The binder, a nanobody, covers a surface of a Eubacteriaceae acylphosphatase where a helix rich in acidic residues lies beside an exposed β-strand. All structures and binding changes described here are computational predictions, not observations.

Target sequence: MKRVRLIVEGRVQGVGFRWFTKELAIRYGLTGDVKNNYDSTVEINAQGEDEAIDEFIEKLYEGPNRFAKVENIRAREIEPVEKEKDFDVILL

Starting nanobody sequence: DVQLVESGGGLVQPGGSLRLSCAASGRTSSIYAMGWFRQAPGKEREFIGAIRWSGGGTYYAVSEKGRFTISRDNSKNTLYLQMNSLRPEDTAVYYCAARDKRRFSTSAEKYDYWGQGTLVTVSS

Computed backbone of the complex, before any changes:
């Protein structure tokens, strides 16, 4: 069990990336959230099994469609949270 | 068929900084990711962080808490670890490792190539 904060850089806003992230997180049994940042990056907090997190990160590079392009992901492990049950898309 | 050589270890006072290097040679085009691990006396090998070698990603373990920076120089096939604000508990042998499988991993057993390590001692 681990939790990661990811900062995703590239053409990742306005292309369905947050909903793609949620579908991927559900597939891997992950909890957390995803939001757009004002600097055009996407921020993800994801928690789950170690190997599932690793595979999730790799799958993010595929993107939801040909209009999305993940250029860089900066990842940092952070402290897990207790009793998180869902993966939420945060709308601003 | 990848060879890794660490350098830059040594004795440093608490609060000091040190930059480790890992030179990769051989069939380096097959490298997918490179990372740093460390092993303190009596402890298991601990993941510090990794970088995707083709570019586009870094990954840091929670234990480093922002004091370490991983970078690379593609023109020299060299991985770096910048360590700041060093503490006695950072004393360990630091290992460079490389993985030629497409999946990213923080687990030592998933890395295919290892250097021999470089000793970092933090003591007054």
């Amino acid at each position: 069990m681990k939790r990661v904060r990811l900062i995703v850089e590239g053409r990742v806003q306005g292309v369905g990336f947050r909903w793609f992230t949620k579908e991927l997180a559900i597939r891997y049994g992950l909890t957390g959230d995803v939001k757009n940042n004002y600097d055009s990056t996407v921020e993800i907090n994801a928690q789950g099994e170690d190997e599932a997190i690793d595979e999730f990160i790799e799958k993010l590079y595929e993107g939801p469609n040909r209009f999305a392009k993940v250029e860089n992901i900066r990842a940092r492990e952070i402290e897990p949270v207790e009793k998180e049950k869902d993966f939420d898309v945060i709308l601003l | 068929d990848v060879q890794l050589v660490e350098s830059g270890g040594g004795l440093v006072q608490p609060g000091g900084s040190l930059r480790l290097s890992c030179a990769a040679s051989g069939r380096t085009s097959s490298i997918y990711a490179m990372g740093w691990f460390r092993q303190a006396p009596g402890k298991e090998r601990e993941f510090i962080g990794a970088i995707r070698w083709s570019g586009g990603g870094t990954y840091y373990a929670v234990s480093e808490k922002g004091r370490f920076t991983i970078s690379r120089d593609n023109s020299k096939n060299t991985l770096y670890l910048q360590m700041n604000s060093l503490r006695p508990e950072d004393t360990a042998v630091y290992y460079c490792a490389a993985r030629d499988k497409r999946r990213f991993s923080t687990s030592a057993e998933k890395y295919d190539y290892w250097g021999q390590g470089t000793l970092v001692t933090v003591s007054s």

Residues are numbered sequentially along each chain, not by an antibody scheme. In the starting design, the backbone of binder Thr58 and Tyr60 pairs with the target strand at Ile73, Ala75 and Glu77. Between these binder residues, Tyr59 lies against a hydrophobic patch, while binder Tyr32, Arg52, Arg103 and Phe104 meet the helix. Each variant is made from the running best, initially this design.

When it comes to Tyr32Phe in CDR1 with Arg52Ile in CDR2, predicted binding gets worse. Beforehand, Tyr32 hydrogen-bonds to target Glu58, and Arg52 forms a salt bridge with the same glutamate while resting against and hydrogen-bonding to target Tyr61. The variant cannot be placed reliably on the target. Neither new side chain can donate a hydrogen bond, so Glu58 plausibly loses polar partners, although the two mutations cannot be weighed separately.

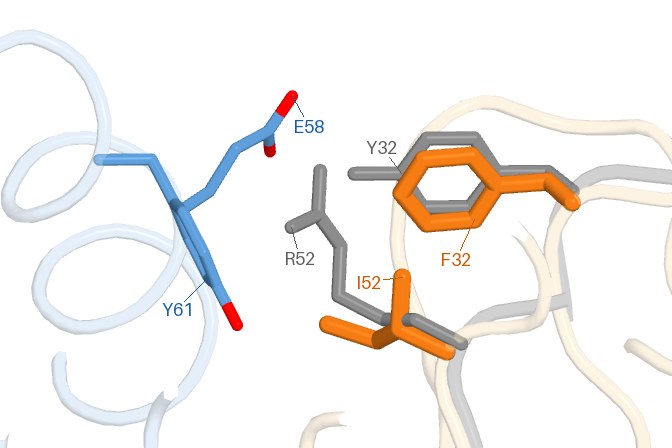
Arg52Ile and Tyr32Phe near target Glu58 and Tyr61, with old side chains in gray, new ones in orange and target residues in blue. Throughout, dashed lines are the polar contacts of just the one model drawn; some don't hold up in repeat predictions, and the text doesn't count them.

The model suggests that Tyr32His with Thr58His leaves affinity far lower than before. Thr58, in CDR2, makes main-chain hydrogen bonds with target Ile73 and Ala75, and the variant has no dependable binding geometry. Disturbed strand pairing, a change in the contact of binder residue 32 with target Glu58, or both could be responsible.

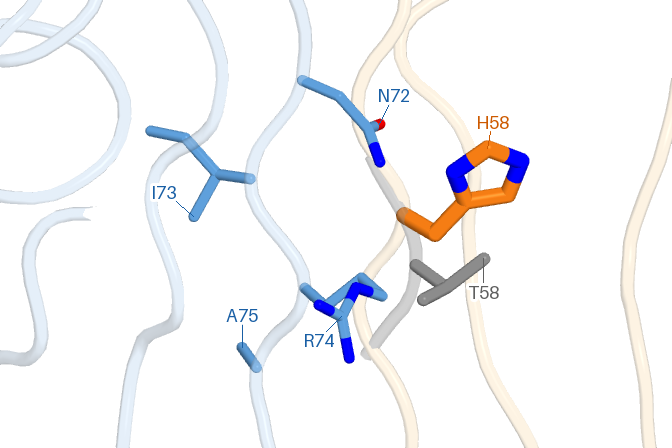
Thr58His beside target Asn72, Ile73, Arg74 and Ala75.

The Tyr59Val variant is predicted to be a far weaker binder than the running best. This CDR2 tyrosine rests on target Val4, Ile57, Ala75 and Glu77 and hydrogen-bonds to Lys2 and Glu77. The new contacts are uncertain, but valine is probably too short to cover the patch, and its side chain has no polar group.

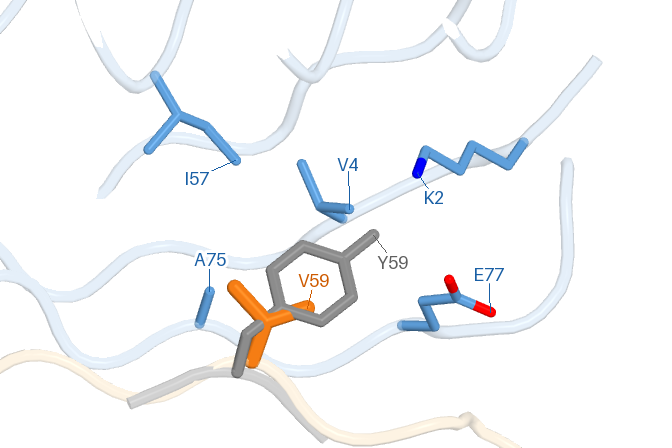
Tyr59Val overlaid on the earlier pose, with target Lys2, Val4, Ile57, Ala75 and Glu77.

If Thr58Lys were made, binding would be expected to suffer severely. No trustworthy complex emerges. The hydrogen bonds from Thr58 to target Ile73 and Ala75 use backbone atoms, which lysine also has, so the side chain seems to matter indirectly. Threonine is compact and β-branched, and may favor the extended conformation that pairing requires.

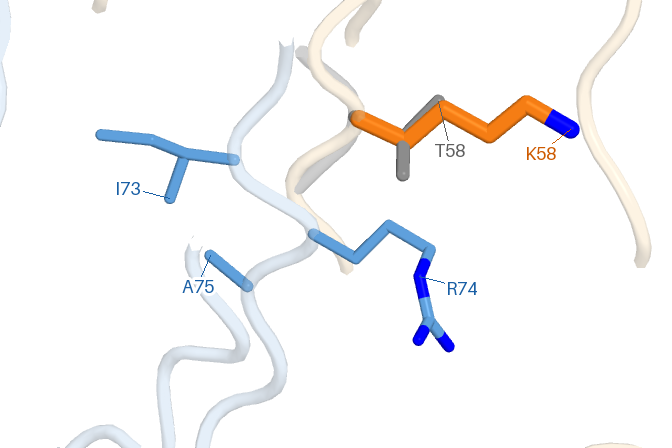
Thr58Lys overlaid on the earlier pose, with target Ile73, Arg74 and Ala75.

Introducing Thr58Tyr into the binder lowers its predicted affinity. The pairing with target Ile73 and Ala75 again gives way to an uncertain placement. Tyrosine is bulkier than lysine yet costs less, so size alone is an unlikely explanation, and its greater tendency to form strands may soften the loss of threonine.

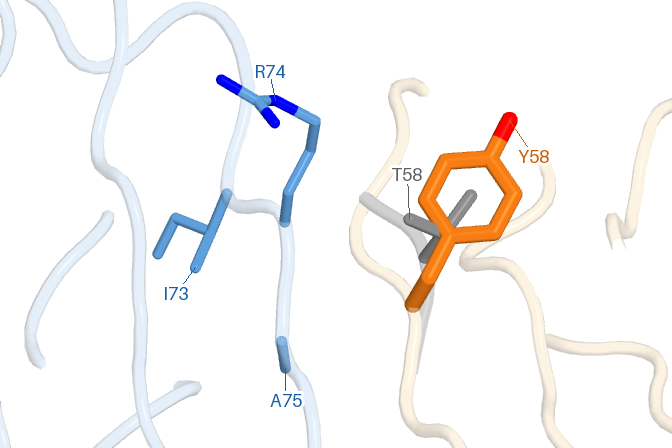
Thr58Tyr beside target Ile73, Arg74 and Ala75.

For Thr106Ser in CDR3, computed affinity is improved. Thr106 only grazes target Lys2 and Asp54, whereas Ser106 hydrogen-bonds to Lys2. Removing the methyl group may free the hydroxyl to turn toward the lysine. This variant becomes the running best, and Ser106 is carried forward.

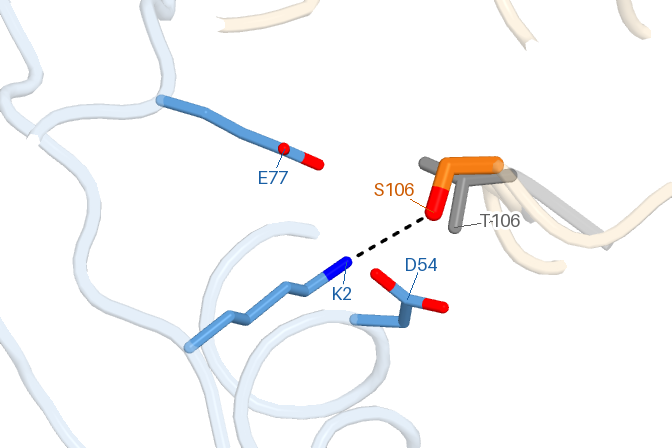
Thr106Ser near target Lys2, Asp54 and Glu77.

With Tyr59Phe, modelled binding gets much worse. Phenylalanine retains the ring that lies on target Val4, Ile57 and Ala75, yet the variant finds no convincing position. Since only the hydroxyl is removed, the hydrogen bonds to target Lys2 and Glu77 appear important, and their loss could also account for much of the result with valine.

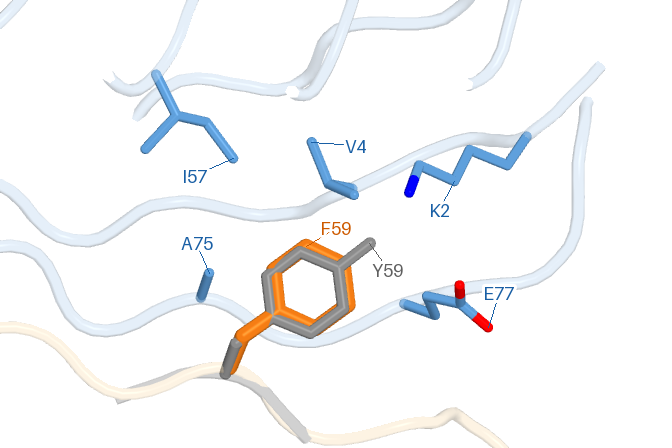
Tyr59Phe among target Lys2, Val4, Ile57, Ala75 and Glu77.

The model suggests that Tyr32Thr with Thr58Lys leaves affinity far below that of the running best. The new contacts cannot be assigned. Threonine at binder position 32 may fall short of target Glu58, which the tyrosine reaches, but Thr58Lys is so damaging alone that little can be inferred about Tyr32Thr.

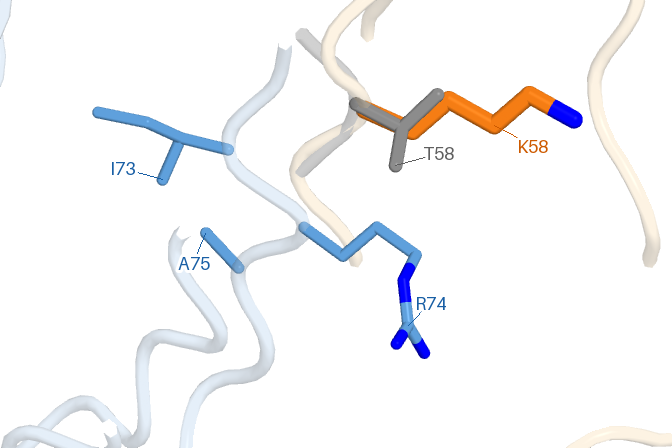
Thr58Lys superimposed on the earlier pose, beside target Ile73, Arg74 and Ala75.

The variant carrying Gly57Ala and Thr58Lys is predicted to bind far more weakly than the running best. The backbone of Gly57, in CDR2, hydrogen-bonds to target Asn72 just ahead of the paired strand. An added methyl group could crowd this approach, but the complex is poorly defined and the lysine could explain the whole loss.

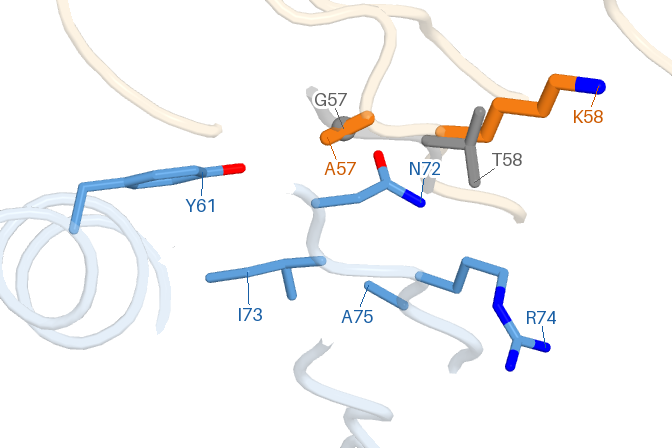
Thr58Lys and Gly57Ala overlaid on the earlier pose, with target Tyr61 and Asn72 to Ala75.

If Ala108Pro were made in CDR3, the model indicates that binding would be compromised. Neither residue holds a lasting contact with the target, so contacts do not explain the result. Proline restricts the backbone and removes an amide hydrogen, which might alter the shape of the loop.

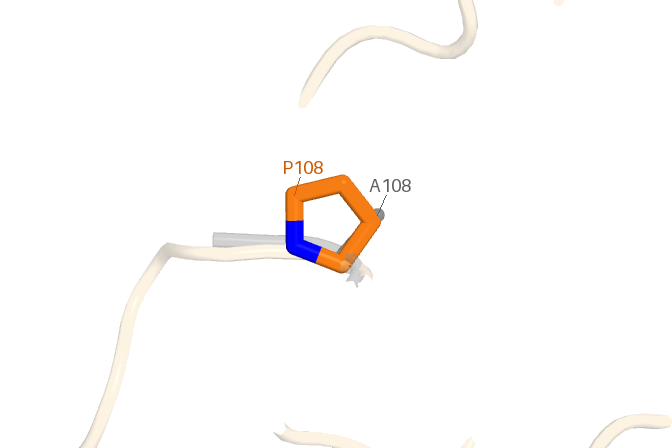
Ala108Pro, with no target residue close enough to be drawn.

Introducing Ala33Ile in CDR1 and Arg103Tyr in CDR3 greatly raises predicted affinity. Arg103 lies against target Glu55 and Glu58 and forms a salt bridge with Glu55. Tyr103 lies against both glutamates without that bridge, and binder Tyr32 loses its hydrogen bond and packing with Glu58. Residue 33 has no persistent target contact before or after.

These contacts do not by themselves explain the gain. The aromatic ring may cover the aliphatic parts of the glutamates well, or isoleucine may brace the loops from within, but neither mutation is tested alone. Both join Ser106 in the new running best.

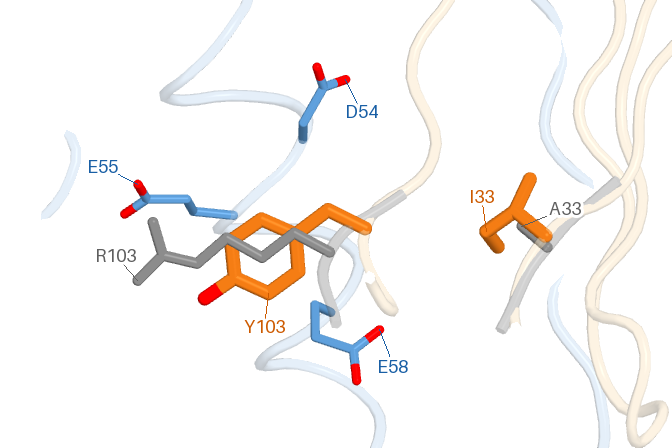
Arg103Tyr and Ala33Ile, with target Asp54, Glu55 and Glu58.

For Gly57Phe with Tyr59Lys, computed affinity is severely compromised. The variant lacks a well-defined binding mode. Phenylalanine adds a large ring where the binder backbone meets target Asn72, while lysine brings a charge toward target Val4, Ile57 and Ala75 and removes the tyrosine hydroxyl. The loss agrees with the other replacements of Tyr59, though either mutation could contribute.

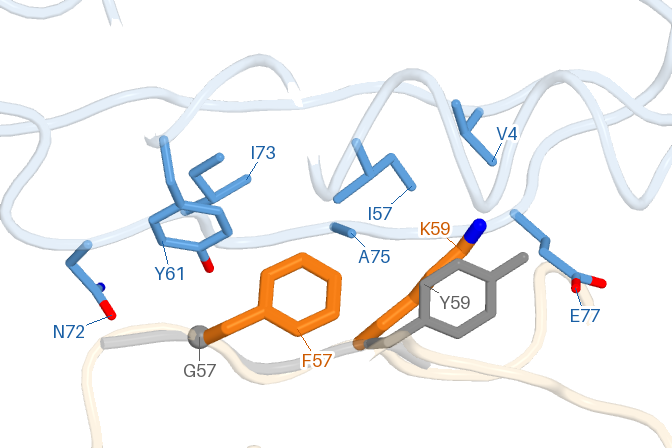
Tyr59Lys and Gly57Phe overlaid on the earlier pose, with target residues including Val4, Ile57, Asn72 and Ala75.

When it comes to Arg102Asn in CDR3, predicted binding gets much worse. Both side chains merely brush target Glu58, so direct contacts do not account for the drop. Arginine may provide longer-range attraction to the acidic helix, or help to hold the loop that presents binder Tyr103.

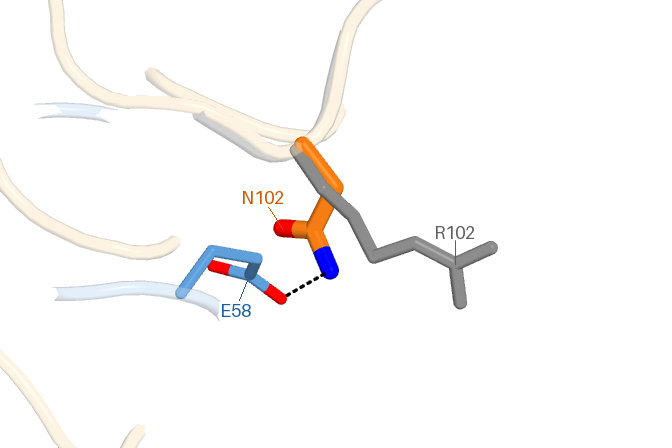
Arg102Asn near target Glu58.

The model suggests that Ser30Asp leaves affinity about where it was. This CDR1 position makes no sustained contact with the target in either form, and the added negative charge is presumably too distant from the helix to matter. The running best keeps Ser30.

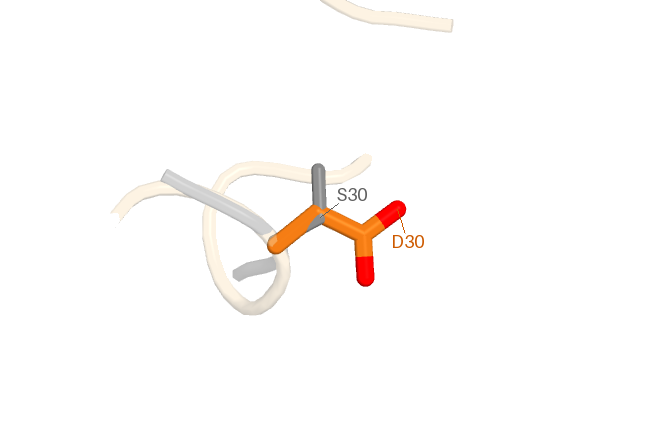
Ser30Asp, with no target residue within drawing range.

The variant combining Ile31Val and Thr58Lys is computed to be a far weaker binder than the running best. Ile31, in CDR1, has no stable target contact, whereas Thr58 pairs with the target strand. The placement of the variant is unreliable, and the earlier results make the lysine the likelier cause.

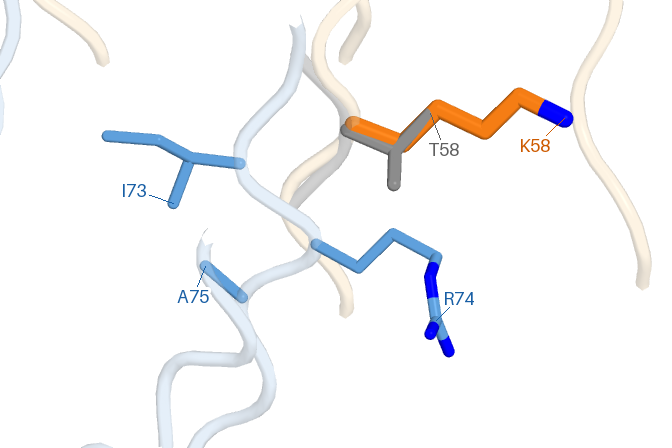
Thr58Lys laid onto the earlier pose, near target Ile73, Arg74 and Ala75.

If Ser105Arg were made in CDR3, binding would be expected to weaken. Ser105 scarcely reaches target Asp54, and arginine forms a salt bridge with it, so the contacts alone would suggest a gain. The cost of desolvating and ordering a long charged side chain may outweigh the new ion pair.

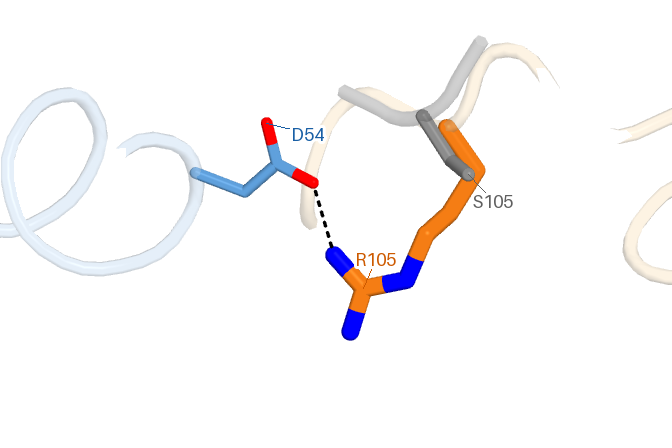
Ser105Arg beside target Asp54.

Introducing Thr58Lys alone into the running best sharply lowers predicted affinity. As in the starting design, the pairing with target Ile73 and Ala75 can no longer be modelled with confidence. Binder Ile33, Tyr103 and Ser106 evidently do not relieve the dependence on this part of CDR2.

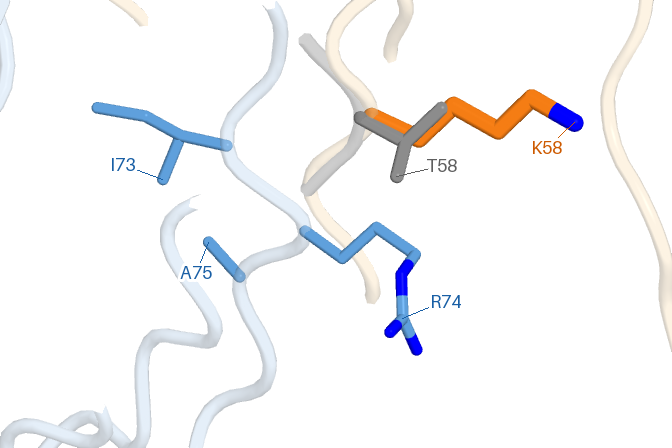
Thr58Lys overlaid on the earlier pose, alongside target Ile73, Arg74 and Ala75.

For Gly57Ala with Tyr103His, modelled affinity is greatly reduced. Gly57 bonds to target Asn72 and Tyr103 covers target Glu55 and Glu58, but the contacts of their replacements are unresolved. Alanine may strain the approach to the strand, and the smaller, more polar histidine ring may cover the helix less well. The two effects cannot be separated.

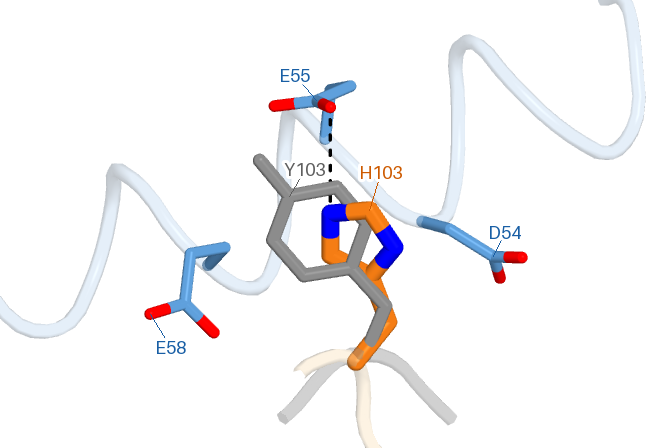
Tyr103His near target Asp54, Glu55 and Glu58.

With Arg52Trp and Gly56Tyr together in CDR2, predicted binding gets much worse. Trp52 stays against target Tyr61 and also reaches target Ile57, but the salt bridge to Glu58 is gone. Tyr56 keeps the backbone hydrogen bonds to target Tyr61 and Ile73 and adds packing against Tyr61. Elsewhere, binder Tyr103 loses its packing with target Glu55, and binder Lys110 its salt bridge with target Glu51. The added aromatic contact apparently fails to offset these losses along the helix, although neither mutation can be singled out.

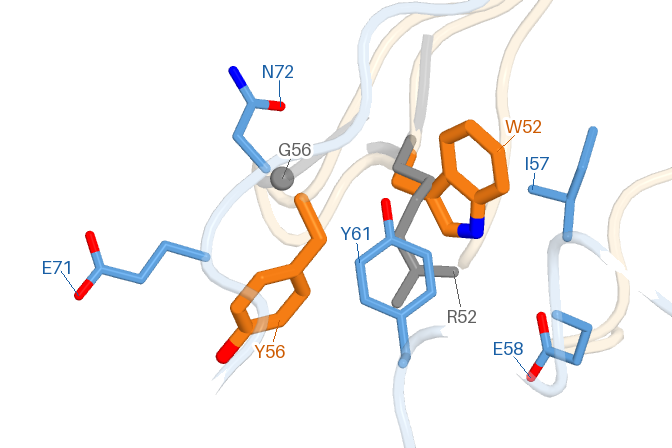
Gly56Tyr and Arg52Trp, with target Ile57, Glu58, Tyr61, Glu71 and Asn72.

The best design overall carries Ala33Ile, Arg103Tyr and Thr106Ser. It is predicted to bind far better than the starting design, and its interface is modelled with confidence.

Final nanobody sequence: DVQLVESGGGLVQPGGSLRLSCAASGRTSSIYIMGWFRQAPGKEREFIGAIRWSGGGTYYAVSEKGRFTISRDNSKNTLYLQMNSLRPEDTAVYYCAARDKRYFSSSAEKYDYWGQGTLVTVSS

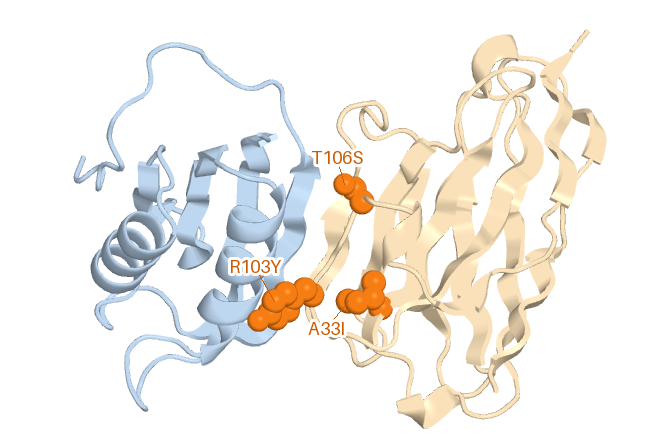
The final complex, with the target in pale blue, the binder in pale orange and side chains that differ from the start as orange spheres.

Against this target, the predictions favor a binder that lays its backbone along the exposed strand. Binder Gly56, Gly57, Thr58 and Tyr60 supply the main-chain hydrogen bonds, and framework Tyr60 and Val62 rest against target Arg76 to Ile78. Position 58 prefers compact, β-branched threonine to lysine or tyrosine. Position 59 prefers tyrosine, with a ring for the hydrophobic patch and a hydroxyl for the charged residues beside it. The glycines are prudent to keep, although they are only ever changed alongside other residues.

Along the acidic helix, the predictions favor positive side chains at binder Arg52, which pairs with target Glu58, and at binder Arg102, despite its marginal contact. Binder Lys110 also pairs with target Glu51, but is never varied. Tyrosine at position 103 is favored together with isoleucine at 33, as is serine at 106, although its hydrogen bond to target Lys2 is not among the steady contacts of the final complex. The predictions argue against proline at 108, arginine at 105 and large aromatic residues at 52 and 56 together, even where such changes add a salt bridge or more packing.